Engineer: Which surface of the ribosomal silencing factor RsfS does this nanobody cover? Here are the sequences.

Target: MNNLDIAKAIGKAAQDKKASRLVIQDLRNRSDICDYQVVCSASSDRQTQAICSSIEEYLKKNLQVRPIAIEGKQTGHWILIDYGSVIVHVFLEEIRDYYALEDLWSDADLVHLED

Starting binder: QVQLQESGGGLVQAGESLRLSCAASGGTSDIYTMGWFRQAPGKEREFVASIVVNNGRTYAMDFVKGRFTISRDNSKNTLYLQMNSLKPEDTAVYYCAALQILLSSRRLKVEDYWGQGTQVTVSS

The predicted pose of the binder on its target:
Amino acid sequence: MNNLDIAKAIGKAAQDKKASRLVIQDLRNRSDICDYQVVCSASSDRQTQAICSSIEEYLKKNLQVRPIAIEGKQTGHWILIDYGSVIVHVFLEEIRDYYALEDLWSDADLVHLED
Amino acid sequence: QVQLQESGGGLVQAGESLRLSCAASGGTSDIYTMGWFRQAPGKEREFVASIVVNNGRTYAMDFVKGRFTISRDNSKNTLYLQMNSLKPEDTAVYYCAALQILLSSRRLKVEDYWGQGTQVTVSS
Repeated sequence: MNNLDIAKAIGKAAQDKKASRLVIQDLRNRSDICDYQVVCSASSDRQTQAICSSIEEYLKKNLQVRPIAIEGKQTGHWILIDYGSVIVHVFLEEIRDYYALEDLWSDADLVHLED
Repeated sequence: QVQLQESGGGLVQAGESLRLSCAASGGTSDIYTMGWFRQAPGKEREFVASIVVNNGRTYAMDFVKGRFTISRDNSKNTLYLQMNSLKPEDTAVYYCAALQILLSSRRLKVEDYWGQGTQVTVSS
């Protein structure tokens, strides 16, 4: 299972719960932290939590992949899902704008979903 | 440790302007973003606007778009909020915030710093 397939599956599962501003950055030549970073957002903490659950369930069911760690799900303001070489961030919209994590690697290539 | 000090608040009439300042001191070289939040009496603190230090990209909430402008003077480590066409609903305590992000061996470490706030009161 390659990390691009994992990143795309995450994106699909996030879209199924109507995540906003979904971005997948290819960091393989930019960072030692991960190969791909997925960033998306939602307007409520319940929706961020639903997105996180959709990602977990979809990857478990379809790819048999489980996260190493999940942080922040209880509050739903900033959820970090660690899939090893793929890192996922699910934010409340305004928290995302303050953190601006995708700007850390603003020159990274973007992965586009076919749907 | 980053320390933030706001200034420039006060009492103004509707339609007037104010410029808020936030001076950052301490370990400021690692600040990634700076922003303004506000809290009106009896309401939760809400995001107003932010700026990414490295590239100057800004974000602002729709309710202030066109009226408020965020900017930063890199040489003075000072954040500004220019507030034009003020309305009574802009009355709040305005807080400066700074975010440090440290990248360490597959982990993001995030540190939030906040000022004590400056009161803005807009009368009709």

Analyst: It covers a largely helical stretch from the target's Glu94 to Leu104, mixing acidic and hydrophobic side chains, plus nearby Ile33, Trp78 and Trp105. Numbering is sequential along each chain, with no antibody scheme. All structures and binding changes here are computed, not measured. Each mutant is compared with the template, the best design so far.

Engineer: Is V52T an upgrade?

Analyst: No, a predicted downgrade. The binder's Val52, in CDR2, only grazes the target's Ala100 and Asp103. Threonine swaps a methyl for a hydroxyl, but the mutant has no reliable pose, so the cause is unclear.

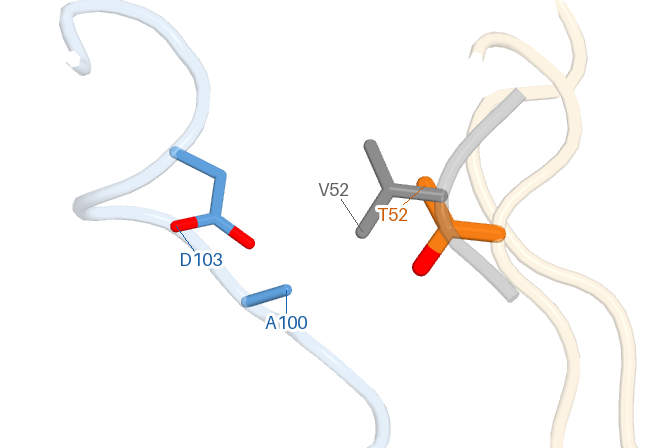
V52T beside the target's Ala100 and Asp103, with the old side chain gray, the new one orange and target residues blue. Here and below, any dashes link polar atoms that lie close in one sampled model; the description keeps to bonds found in a majority of the models.

Engineer: Give me a call on L108E: keep, cut, or indifferent?

Analyst: Cut; predicted binding worsens. In CDR3, Leu108 rests against the target's Ile33 and Leu101. Glutamate merely brushes other residues, and the binder's Arg107 loses its salt bridge to the target's Asp82. A charge probably suits this greasy patch poorly.

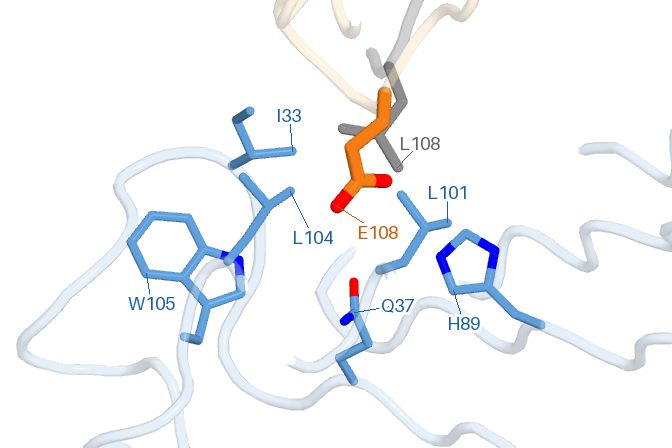
L108E with the target's Ile33, Gln37, His89, Leu101, Leu104 and Trp105.

Engineer: What happens to binding when the binder carries L99D?

Analyst: It probably deteriorates sharply. Leu99 in CDR3 lies against the target's Tyr98 and Tyr99, and its backbone hydrogen-bonds to Tyr98. The mutant's pose is uncertain, but a short, charged aspartate is likely a poor partner for those rings.

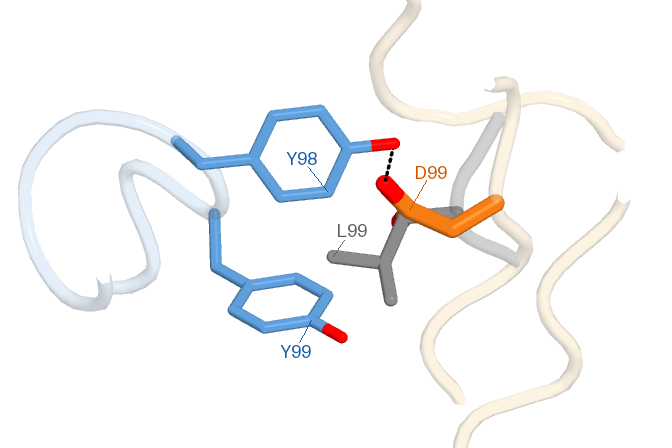
L99D with the target's Tyr98 and Tyr99.

Engineer: Will the target be bound less tightly after N55D?

Analyst: Yes, far less tightly, by prediction. Asn55 in CDR2 sits just within reach of the target's Asp103. No dependable pose emerges for the mutant, though repulsion between the two aspartates is a plausible cause.

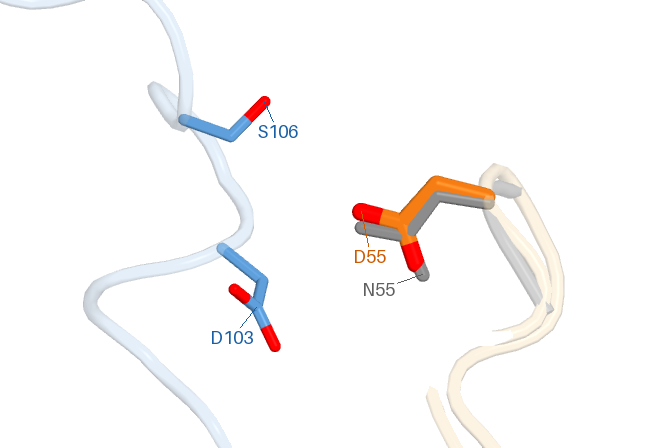
N55D laid onto the template's pose, near the target's Asp103 and Ser106.

Engineer: If V110T went into the binder, would the complex be more or less stable?

Analyst: More stable in the model, so this mutant becomes the template. Threonine keeps valine's branched shape and this CDR3 position's packing against the target's Trp78 and Tyr99. The binder's Arg107 switches its salt bridge from the target's Asp82 to Glu71, while its Leu103 and Leu108 lose contact with the target's Trp105 and Leu101, respectively. The loop may settle more favorably, though these mixed changes don't establish why.

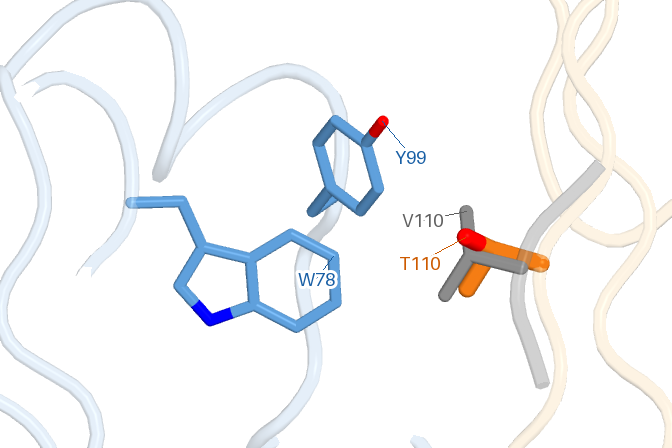
V110T with the target's Trp78 and Tyr99.

Engineer: Would A98V be a step backward?

Analyst: Yes, predicted binding worsens. The backbone of the binder's Ala98, in CDR3, hydrogen-bonds to the target's Tyr98, whereas valine makes no lasting target contact. Extra bulk may push that backbone out of position.

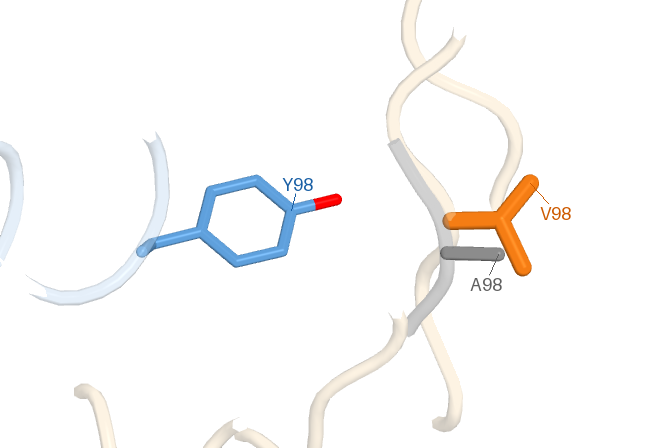
A98V with the target's Tyr98.

Engineer: Is T110Q an upgrade?

Analyst: No, a large predicted downgrade. The template's Thr110 nestles against the target's Trp78 and Tyr99, and with glutamine the complex cannot be placed confidently. Since valine and threonine both fit, a short, branched shape seems to matter.

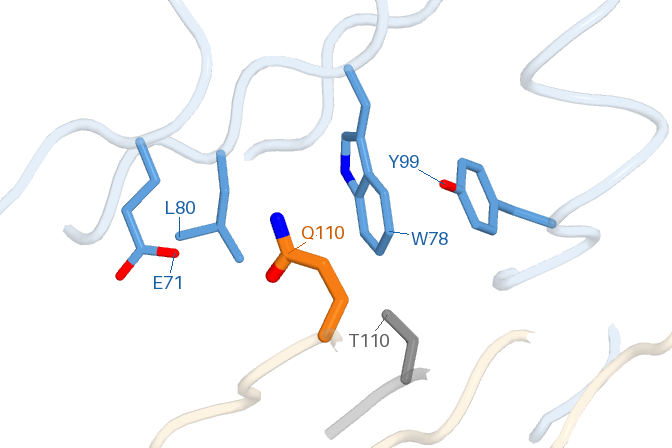
T110Q with the target's Glu71, Trp78, Leu80 and Tyr99.

Engineer: Keep, cut, or indifferent on R107K?

Analyst: Indifferent; predicted binding is flat, and arginine stays. Lysine at this CDR3 position gives up the salt bridge to the target's Glu71 and only skims its Ile33. That bridge appears dispensable, at least while the positive charge remains.

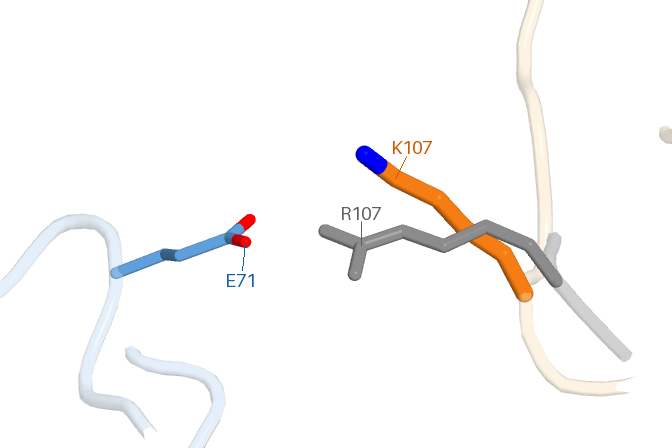
R107K with the target's Glu71.

Engineer: What happens to binding with Q100V?

Analyst: It probably improves, and the mutation joins the template. Neither glutamine nor valine at this CDR3 position holds a target contact. Elsewhere, the binder's Leu108 regains the target's Leu101, and its Tyr59 loses the target's Ala100. Valine might steady the loop, but direct contacts don't explain the gain.

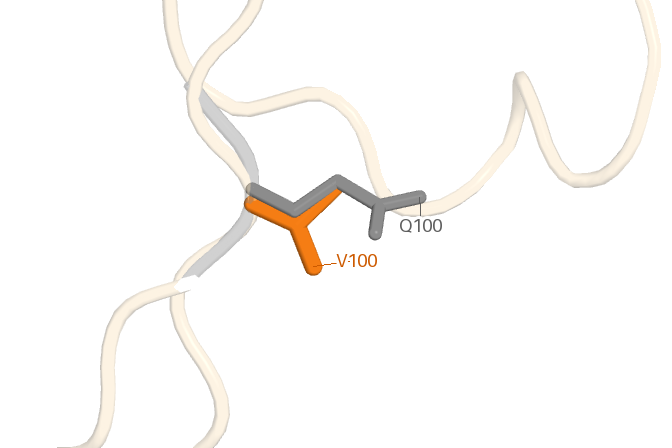
Q100V, with no target residue close enough to draw.

Engineer: Will the target be bound less tightly after A98F?

Analyst: Yes, much less tightly in the model. Phenylalanine hardly reaches the target's Tyr98, and the binder's backbone hydrogen bonds to it from positions 98 and 99 both disappear. The binder's Ile101 also leaves the target's Leu104, and new contacts from its Arg106 don't compensate. As with valine, added bulk seems to displace the loop.

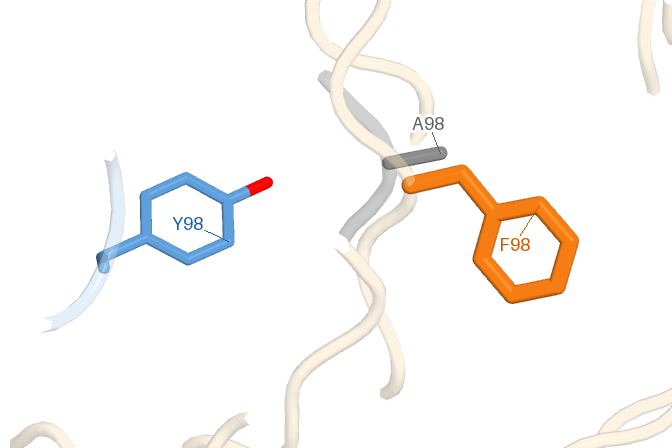
A98F with the target's Tyr98.

Engineer: Would Y32H make the complex more or less stable?

Analyst: More stable, by prediction, giving a new template. Tyr32 in CDR1 hydrogen-bonds to the target's backbone at Ala100 and Leu104. Histidine bonds to the backbone at Tyr99 and Ala100, and still packs against Asp103 and Leu104. In CDR2, Val52 now packs against the target's Asp103 and Asn55 hydrogen-bonds to it. The smaller ring may let both loops sit closer.

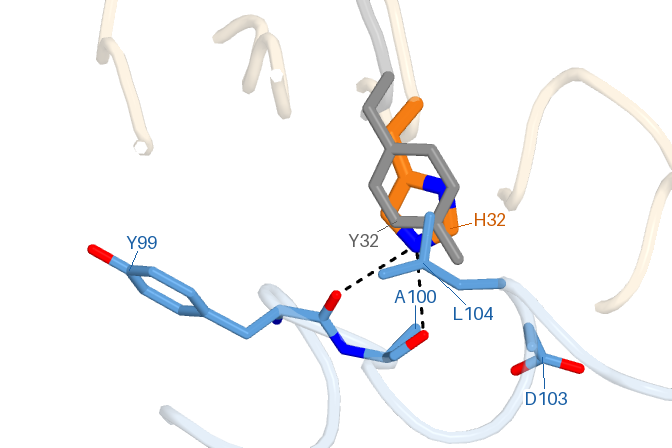
Y32H with the target's Tyr99, Ala100, Asp103 and Leu104.

Engineer: Would D112S be a step backward?

Analyst: No, more like standing still in the predictions, so aspartate remains. Asp112 in CDR3 lies at the fringe of the target's Tyr98 and Tyr99. Serine adds a hydrogen bond to Tyr98, but the binder's Ser50 stops packing there, perhaps cancelling the benefit.

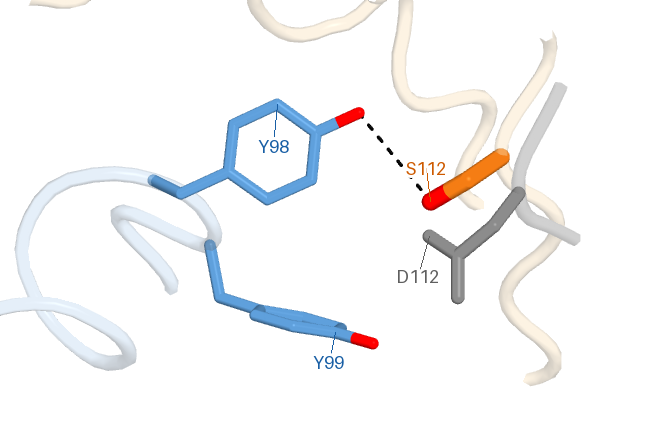
D112S with the target's Tyr98 and Tyr99.

Engineer: Is G35A an upgrade?

Analyst: No, more of a predicted sidegrade, and the template is unchanged. Gly35 in CDR1 scarcely meets the target's Tyr98. Alanine's methyl packs against that ring, but the binder loses Ser50's packing and Leu99's backbone hydrogen bond to it. That looks like an even trade.

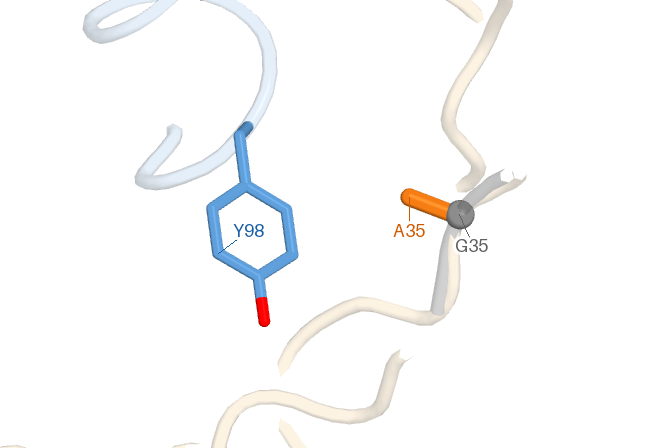
G35A with the target's Tyr98.

Engineer: And your call on G35R?

Analyst: Cut; predicted binding worsens greatly. Unlike glycine, arginine packs against the target's Tyr98 and hydrogen-bonds to both its side chain and backbone. However, the binder's Thr33 loses its bond to that backbone, and framework Phe47 comes away from the target's Glu94 and Asp97. A residue this long probably wedges the surfaces apart.

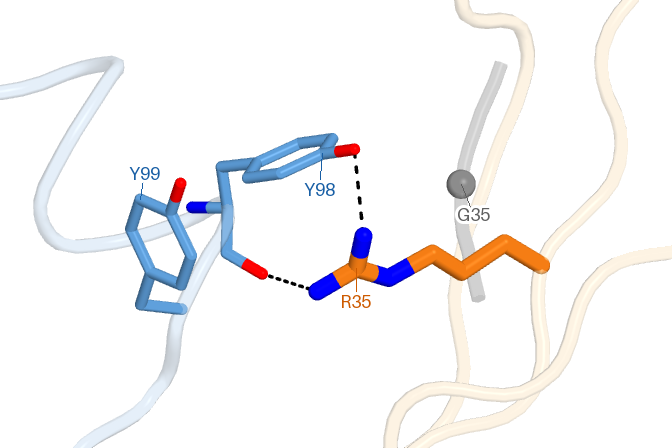
G35R with the target's Tyr98 and Tyr99.

Engineer: What does S105D do to binding?

Analyst: It probably stays level, so serine is retained. Ser105 in CDR3 lightly touches the target's Asp32 and Ile33, and aspartate makes no persistent contact. The charge may simply face solvent.

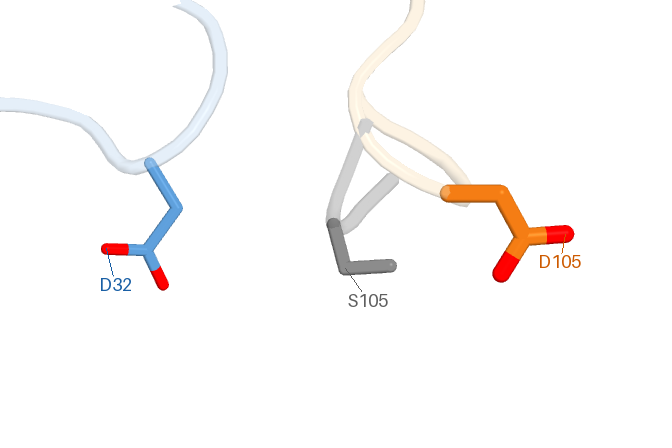
S105D with the target's Asp32.

Engineer: Will the target be bound less tightly after S104D?

Analyst: No, about equally tightly in the model, and the template stands. Ser104 in CDR3 only grazes the target's Ile33, and aspartate holds no contact, so there seems little to lose here.

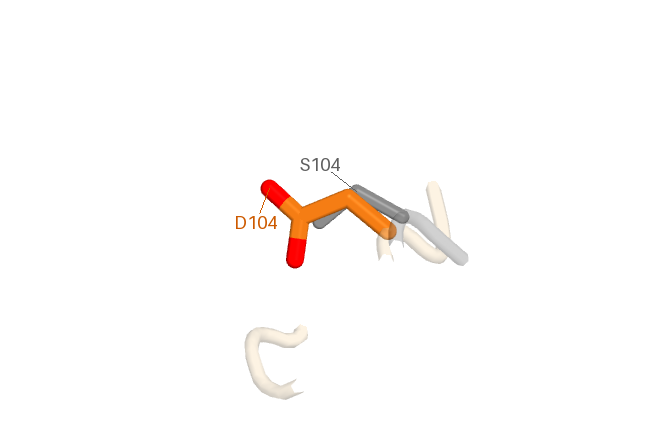
S104D, with no target residue close enough to draw.

Engineer: Which design comes out best overall?

Analyst: The one carrying V110T, Q100V and Y32H. It is predicted to bind far better than the starting nanobody, with a confidently modelled interface.

Final binder: QVQLQESGGGLVQAGESLRLSCAASGGTSDIHTMGWFRQAPGKEREFVASIVVNNGRTYAMDFVKGRFTISRDNSKNTLYLQMNSLKPEDTAVYYCAALVILLSSRRLKTEDYWGQGTQVTVSS

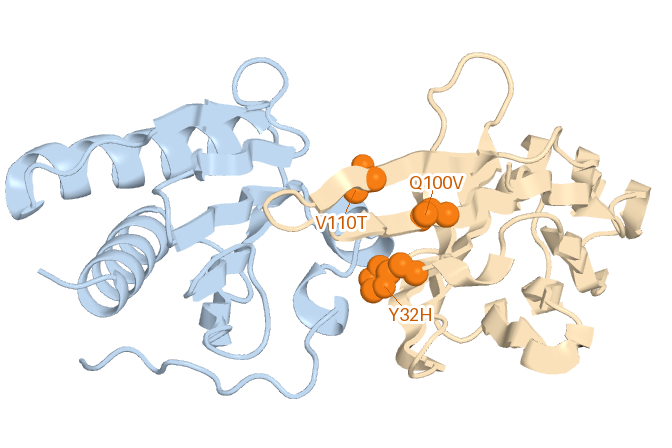
The final complex, with the target pale blue, the binder pale orange and side chains that differ from the start as orange spheres.

Engineer: So what does this target want from a binder?

Analyst: The predictions favor a close fit around the target's Tyr98, enclosed by the binder's Phe37, Phe47, Ser50, Ala97 and Leu99. Binder positions 35 and 98 should stay small: glycine or alanine at 35, alanine at 98. Hydrophobic side chains suit binder positions 99 and 108, and a short, branched one, preferably threonine, suits 110 against the target's Trp78 and Tyr99.

Histidine is favored at binder position 32, bonding to the target's backbone, and valine at 100, apparently indirectly. The target's Asp103 is met by the binder's Val52, Asn55, Arg57 and Tyr59, which supply packing, hydrogen bonds and a positive charge.

The predictions argue against acids facing that aspartate or the hydrophobic patches, threonine at binder position 52, glutamine at 110, and bulk at 35 or 98, even when it adds contacts. Binder positions 104, 105, 107 and 112 tolerate the mutations tried, with no predicted gain.